# Designing a minibinder against Holliday junction resolvase

The surface this binder covers on Holliday junction resolvase spans the end of a helix, several strands and the loops beside them. It offers hydrophobic side chains, charged groups and exposed backbone, and the 69-residue binder lays two helices across it.

Target sequence: MARQTYESASDRAVEEAVRSELEGRWKCSLHKLPRAHYMDWAACRNGKVVSFVELKARNNEMQKYPDFFVSQMKWLHGIEMQRVFDIPAFLVVKWTDYTGYVKMTANGVNYMSMGGRIDRGDWQDQEVMVHIPLKDFTRL

Starting binder: DDDDEEIRKLFRIIMKEYKAVVRVRRRARRDPTKRQRRELERLRRRARKALDRLIRAIAERRRREEEEQ

Backbone model:
């Protein structure tokens, strides 16, 4: 199994590989947003922002689990960004065998659950998770 | 440096525009009036222009940093 140090170096490499692939496939430049924004990148073409991107990576094959889940807060922030700026926002997921994306929409959620970490014996890490059908992803 | 200050200033402008859009949307709730729809569209155009300016500034900083390496 991967360990913290190995995964940290791998995480930077994964991020850069996805950035490079997205730039090539979408014919755009990706720019890291200030951390207060809630989204990882803005995709730009001809001096204009054309989309927002949230990146997630997983250390498993896509089909290992029946769906993908992500924080409800992340999902709702993506929806709000789209509504404020009138620019689409995508969740991009890199699994070990598949990289794909899905537009972040209110009706794109299959169901919700409680998730997060409770390993400290309190509810600080407890949060609502939204579940996204795997069939909704478009392969990059 | 001057690039970082420019980016921080532009970010503050965007957050102001973002909050203005959110405020109008919340006042309108489900059924905005024609006046509210026009105000919302105007504010969204402003927010989008501010976003484009920020991204151009970030792209310019990235380009300069790449040239220095």
């Amino acid at each position: 199994m991967a360990r913290q140090t190995y995964e940290s170096a791998s995480d930077r490499a994964v991020e850069e590989a996805v950035r490079s692939e997205l730039e090539g496939r979408w014919k755009c430049s990706l720019h890291k947003l200030p951390r207060a924004h809630y989204m990882d990148w803005a995709a730009c073409r001809n001096g204009k922002v054309v989309s927002f991107v949230e990146l997630k990576a997983r250390n498993n094959e896509m089909q290992k689990y029946p769906d993908f889940f992500v924080s409800q807060m992340k999902w709702l922030h993506g929806i709000e960004m789209q509504r404020v700026f009138d620019i689409p926002a995508f969740l991009v997921v890199k699994w070990t065998d598949y990289t794909g994306y899905v537009k972040m929409t209110a009706n794109g959620v299959n169901y919700m659950s409680m998730g997060g970490r409770i390993d400290r014996g309190d509810w600080q890490d407890q949060e609502v998770m939204v579940h996204i059908p795997l069939k909704d992803f478009t392969r990059l | 440096d001057d690039d970082d200050e420019e980016i921080r200033k532009l970010f503050r402008i965007i957050m102001k525009e973002y909050k203005a859009v959110v405020r109008v949307r919340r006042r309108a709730r489900r059924d905005p009036t024609k006046r509210q729809r026009r105000e919302l569209e105007r504010l969204r155009r402003r927010a989008r222009k501010a976003l484009d300016r920020l991204i151009r500034a970030i792209a310019e900083r990235r380009r300069r940093e790449e040239e220095e390496q």

All structures and binding outcomes here are computed predictions, not laboratory measurements.

The binder's first helix runs past target P34, A36 and the helical stretch from E80 to F85. Its second crosses F85 and continues over the strands carrying target H31, C44 and V49. Mutations always refer to the binder. Each candidate is compared with the baseline, the best design so far, which is initially the starting binder.

## Y18F and R25Q

What happens when Y18F and R25Q are made together in the first helix?

The pair is predicted to weaken binding greatly, leaving no reliable pose. In the baseline, binder Y18 lies against target E80, V84 and F85 and hydrogen-bonds to E80, while binder R25 rests on the similarly charged target R83. Phenylalanine lacks the hydroxyl for that bond, and glutamine removes a charge, but their effects cannot be separated here.

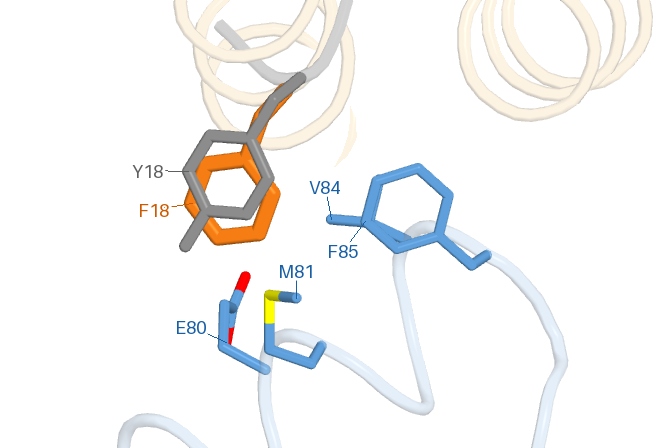
Y18F beside target E80, M81, V84 and F85, with the old side chain gray, the new one orange and target residues blue. Here and below, any dashes link polar atoms that lie close in one sampled model; the discussion ignores those that don't recur across predictions.

## F11I and R44E

How does the binder respond to F11I with R44E?

Predicted binding weakens sharply, and the model cannot place the binder with confidence. Binder F11 covers target P34 and A36, and R44, in the second helix, hydrogen-bonds to the backbone of target R83. Isoleucine offers less surface than the ring, while glutamate cannot donate that bond and brings negative charge near target D86. Either could be responsible.

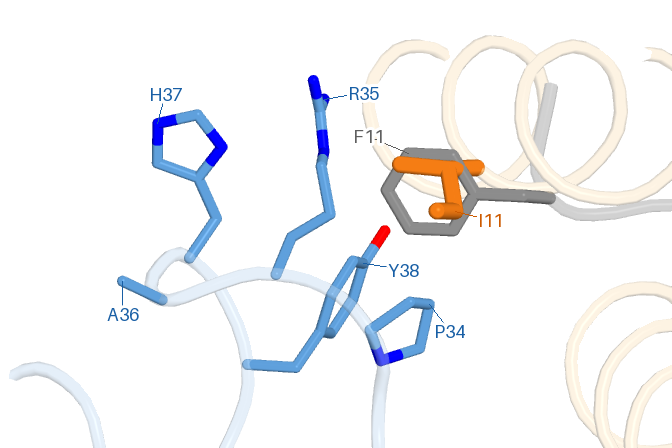
F11I with the target segment from P34 to Y38.

## V21N and I55Y

What follows from combining V21N and I55Y?

This candidate is predicted to bind far more weakly and has no dependable pose. Binder V21 meets target V84, and I55 nestles among target H31, A42, C44 and V49. Asparagine makes the first contact polar, and tyrosine may crowd the second, although neither is tested alone.

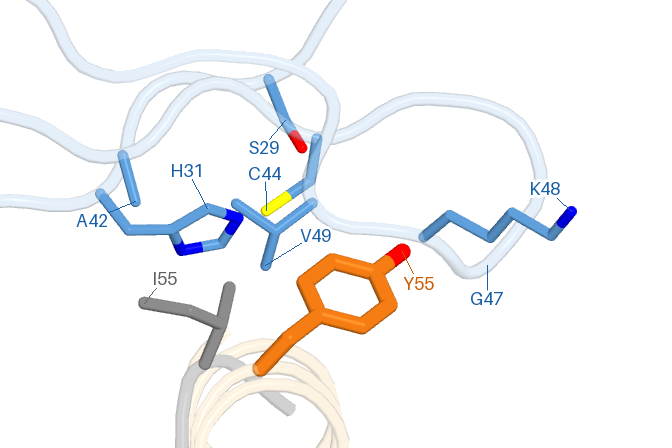
I55Y among target H31, A42, C44, V49 and their neighbors.

## R48M

What does R48M do in the second helix?

On its own, it is predicted to weaken binding severely, and the binder's placement becomes uncertain. Binder R48 hydrogen-bonds to the backbone of target F85, forms a salt bridge with D86 and leans on I87. Methionine could supply the nonpolar contact, but neither polar interaction, which may account for the loss.

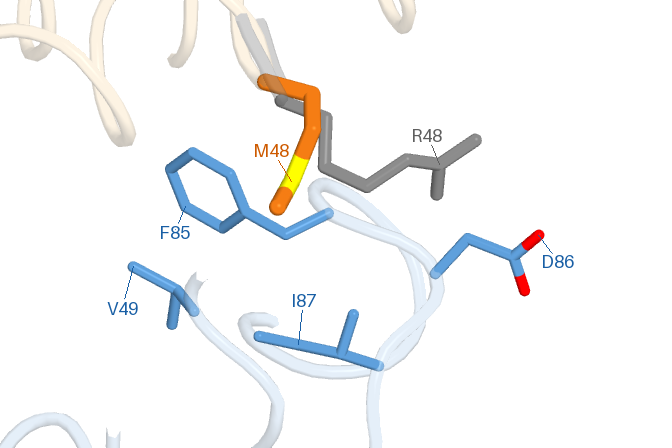
R48M near target V49, F85, D86 and I87.

## R62M

How does R62M, late in the second helix, compare?

The mutation is predicted to weaken binding. Binder R62 pairs with target E23 while sitting near the positive target R19. Methionine gives up both the attraction and the repulsion and only grazes target H31. Binder R48 gains a hydrogen bond to the backbone of target D86, but the net result suggests that arginine suits this charged edge better.

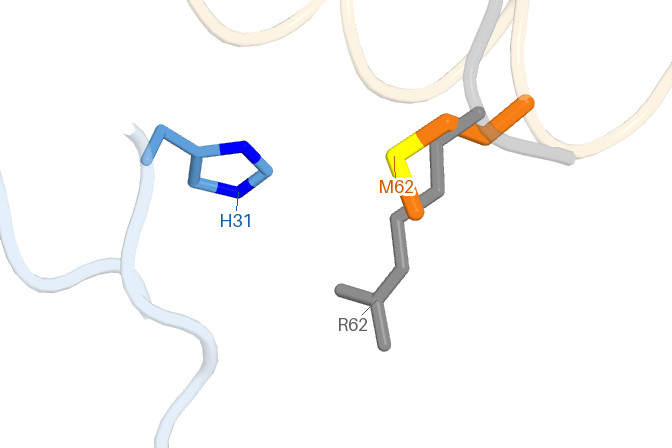
R62M near target H31, with the old binder laid onto the new pose.

## A47F

What is the effect of A47F?

A large weakening of binding is predicted, with no trustworthy pose. Binder A47 sits directly against target F85. A methyl group can fit where two surfaces approach closely, whereas a phenyl ring probably pushes them apart.

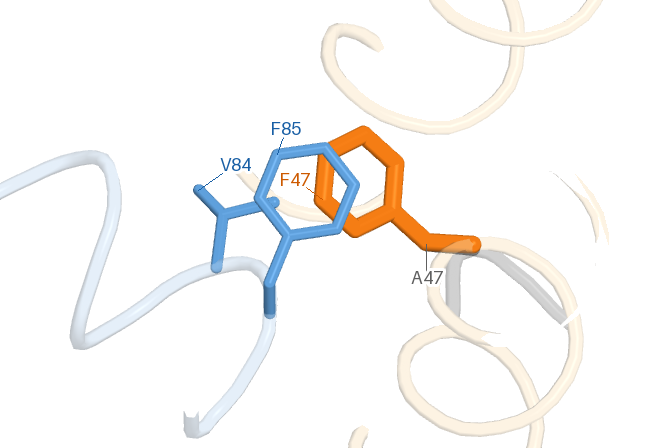
A47F beside target V84 and F85, with the variant laid onto the earlier design's pose.

## R25K and R44Q

Where do R25K and R44Q leave the design?

Together they are predicted to weaken binding. Binder K25 still rests on target R83, without the close like-charge approach of arginine, and Q44 keeps the hydrogen bond to that residue's backbone. These contacts do not explain the decline. Losing positive charge near target D86 is one possibility, but both mutations remain suspects.

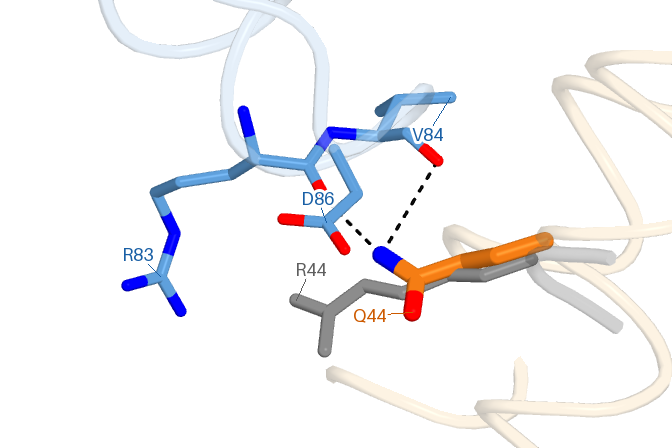
R44Q alongside target R83, V84 and D86.

## R48Y and R56L

What comes of pairing R48Y with R56L?

The model predicts much weaker binding and finds no convincing pose. Tyrosine cannot reproduce the salt bridge from binder R48 to target D86. Leucine cannot make the hydrogen bond that binder R56 gives to the backbone of target G47. Both remove polar links from the second helix, and their shares of the loss are unknown.

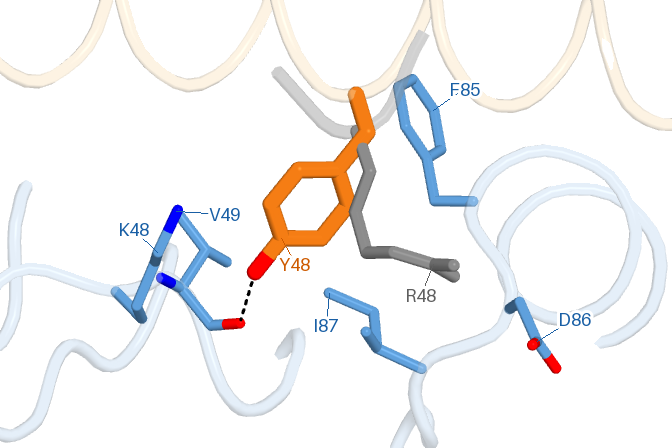
R48Y with target K48, V49, F85, D86 and I87.

## R44Q and I55T

How does R44Q fare alongside I55T?

The combination is predicted to weaken binding, and the binder shifts. Binder Q44 merely brushes target R83 and V84, while the smaller, more polar T55 leaves the site around target A42 and C44 to lie against K48. Binder Y18 loses its hydrogen bond to target E80, A47 its contact with F85, and R48 its bond to the F85 backbone.

New contacts, from binder F11 to target L33 and binder M15 to target M81, apparently fail to compensate. Since Q44 kept its bond when paired with R25K, I55T may be driving the movement.

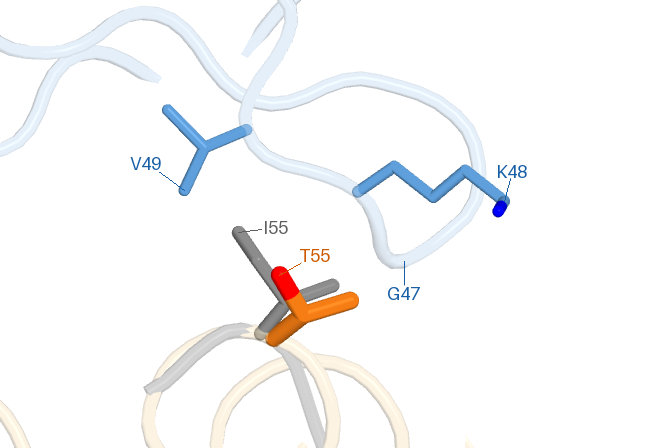
I55T near target G47, K48 and V49, with the old binder laid onto the new pose.

## A47Y

What does the model make of A47Y?

It predicts a steep weakening of binding and cannot settle on a pose. Tyrosine, like phenylalanine, puts a ring where alanine meets target F85. The similar results with and without a hydroxyl point to size as the likely problem.

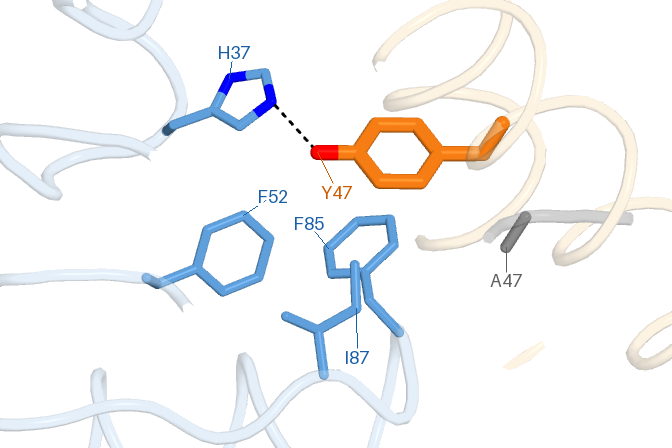
A47Y amid target H37, F52, F85 and I87.

## R44K and L51R

What results from R44K together with L51R?

Binding is predicted to weaken greatly, with no well-defined pose. Lysine preserves the charge of binder R44 and could still reach the backbone of target R83. Binder L51, however, touches target V49, F52 and F85, so arginine brings charge into a hydrophobic patch. Chemistry casts more suspicion on L51R, though this pair alone cannot decide it.

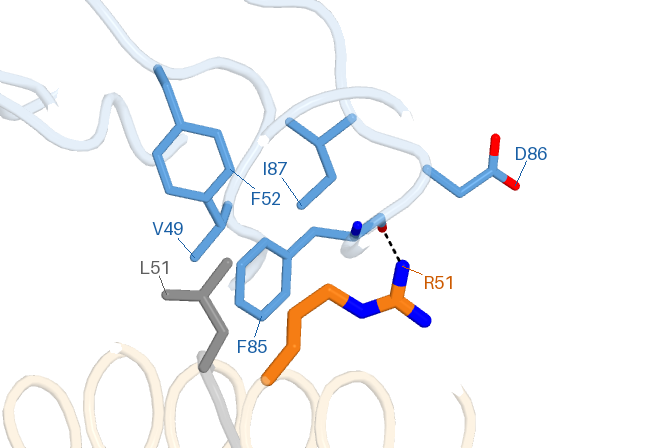
L51R among target V49, F52, F85, D86 and I87.

## R44K

What does R44K do by itself?

It is predicted to strengthen binding greatly, and this candidate becomes the baseline. Binder K44 keeps the hydrogen bond to the backbone of target R83 and adds a salt bridge with D86. Its shorter side chain and compact charged tip may serve both partners more easily than arginine does. This also identifies L51R as the damaging mutation in the preceding pair.

Elsewhere, binder V22 gains contact with target E80. Three hydrogen bonds disappear: binder Y18 to target E80, binder R48 to the target F85 backbone, and binder D52 to the target V49 backbone. A better prediction need not preserve every bond.

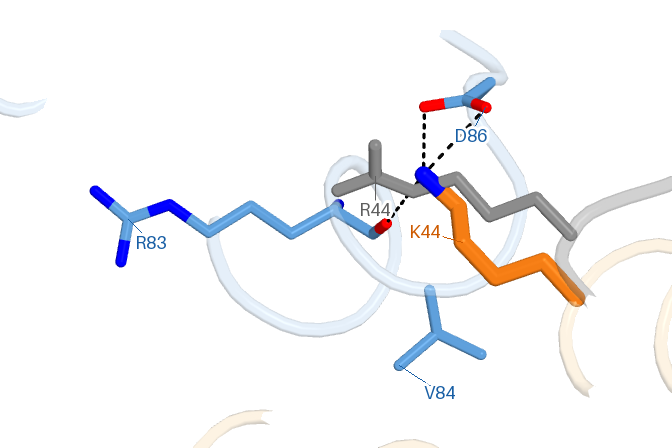
R44K next to target R83, V84 and D86.

## R48M with K44 in place

How does R48M behave on the new baseline?

Again it is predicted to weaken binding substantially, although a pose survives. Binder R48 makes only a glancing contact with target F85 in this baseline, whereas M48 lies against both V49 and F85. Binder Y18 regains its hydrogen bond to target E80 but loses contact with F85. These changes do not clearly explain so large a loss, and arginine's charge may matter even without a direct salt bridge.

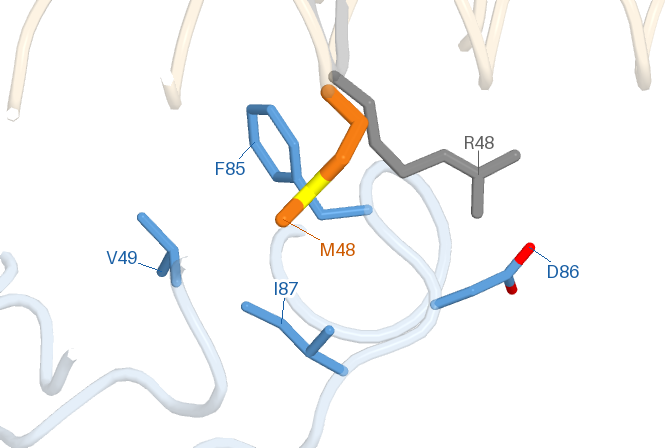
R48M with target V49, F85, D86 and I87.

## I14L and R25Q

What happens when I14L accompanies R25Q?

The two are predicted to strengthen binding, and both join K44 in the baseline. Binder L14 contacts target F85 as isoleucine did, with different branching. Binder Q25 gives up arginine's salt bridge with target E80, but stays against R83 and replaces charge repulsion with a hydrogen bond to its backbone.

Binder Y18 and D52 recover their bonds to target E80 and the V49 backbone, respectively. Binder L54 reaches target P34, while binder R62 loses its salt bridge with target E23. Neither mutation can yet take the credit.

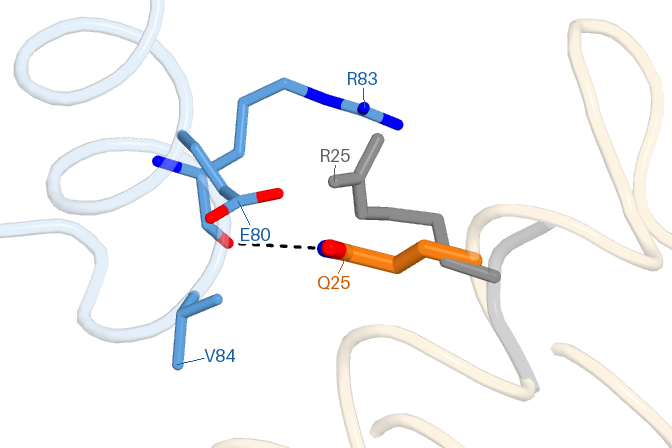
R25Q beside target E80, R83 and V84.

## I55K

What is the consequence of I55K?

Predicted binding weakens drastically, and the pose is no longer reliable. Lysine replaces a compact hydrophobic side chain among target H31, A42, C44 and V49 with a long, charged one. Burying that charge is probably costly. The candidates carrying tyrosine or threonine here, though double mutants, also fit a preference for isoleucine's size and nonpolar character.

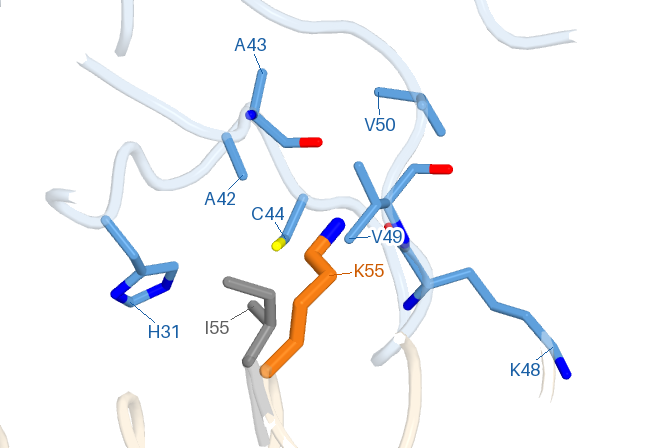
I55K among target H31, A42, C44 and V49, with the variant laid onto the earlier design's pose.

## A28V

How does A28V in the first helix affect the design?

It is predicted to leave binding essentially unchanged, so the baseline stays. Neither alanine nor valine makes a lasting contact with the target, which likely explains the indifference. The salt bridge from binder R62 to target E23 returns without evident benefit.

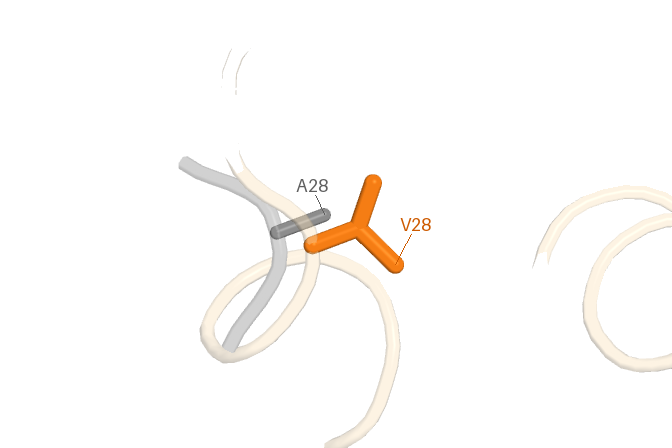
A28V, with no target residue close enough to be drawn.

## Q25R

What does reversing one mutation, with Q25R, reveal?

Predicted binding stays about the same, and Q25 is retained. Arginine trades glutamine's packing and backbone hydrogen bond at target R83 for a salt bridge with E80, while restoring the like-charge approach to R83. Binder R62 again pairs with target E23. Because this candidate keeps L14, the earlier gain probably owes more to I14L, perhaps through a better fit against target F85.

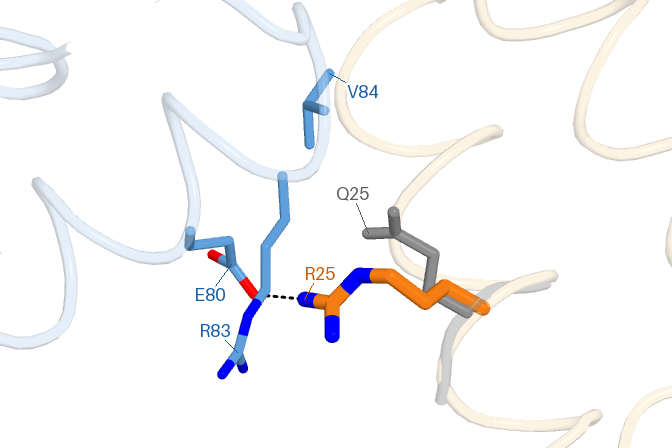
Q25R near target E80, R83 and V84.

## What this target wants from a binder

The best design carries I14L, R25Q and R44K. It is predicted to bind far more strongly than the starting binder, with a confidently modelled interface.

Final binder: DDDDEEIRKLFRILMKEYKAVVRVQRRARRDPTKRQRRELERLKRRARKALDRLIRAIAERRRREEEEQ

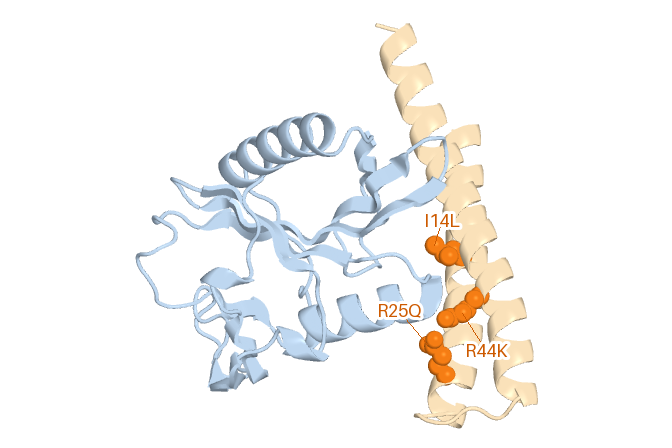
The final complex, with the target pale blue, the binder pale orange and the side chains that differ from the start as orange spheres.

The predictions favor a closely fitted hydrophobic center. Binder L14, Y18, A47 and L51 surround target F85, and I55 occupies the neighboring site on the strands. Position 47 does best small, and positions 51 and 55 nonpolar. Binder F11, Y18 and V21 are sensible to keep, though they were changed only in pairs.

Around that center, the predictions favor lysine at binder position 44, reaching both target D86 and the R83 backbone, and arginine at 48 and 62. Binder R56 adds a backbone bond to target G47, but its value was never isolated. Position 25 accepts glutamine or arginine, and position 28 alanine or valine.

The changes to avoid, on these predictions, are aromatic rings at 47, positive charge at 51 or 55, and methionine in place of arginine at 48 or 62.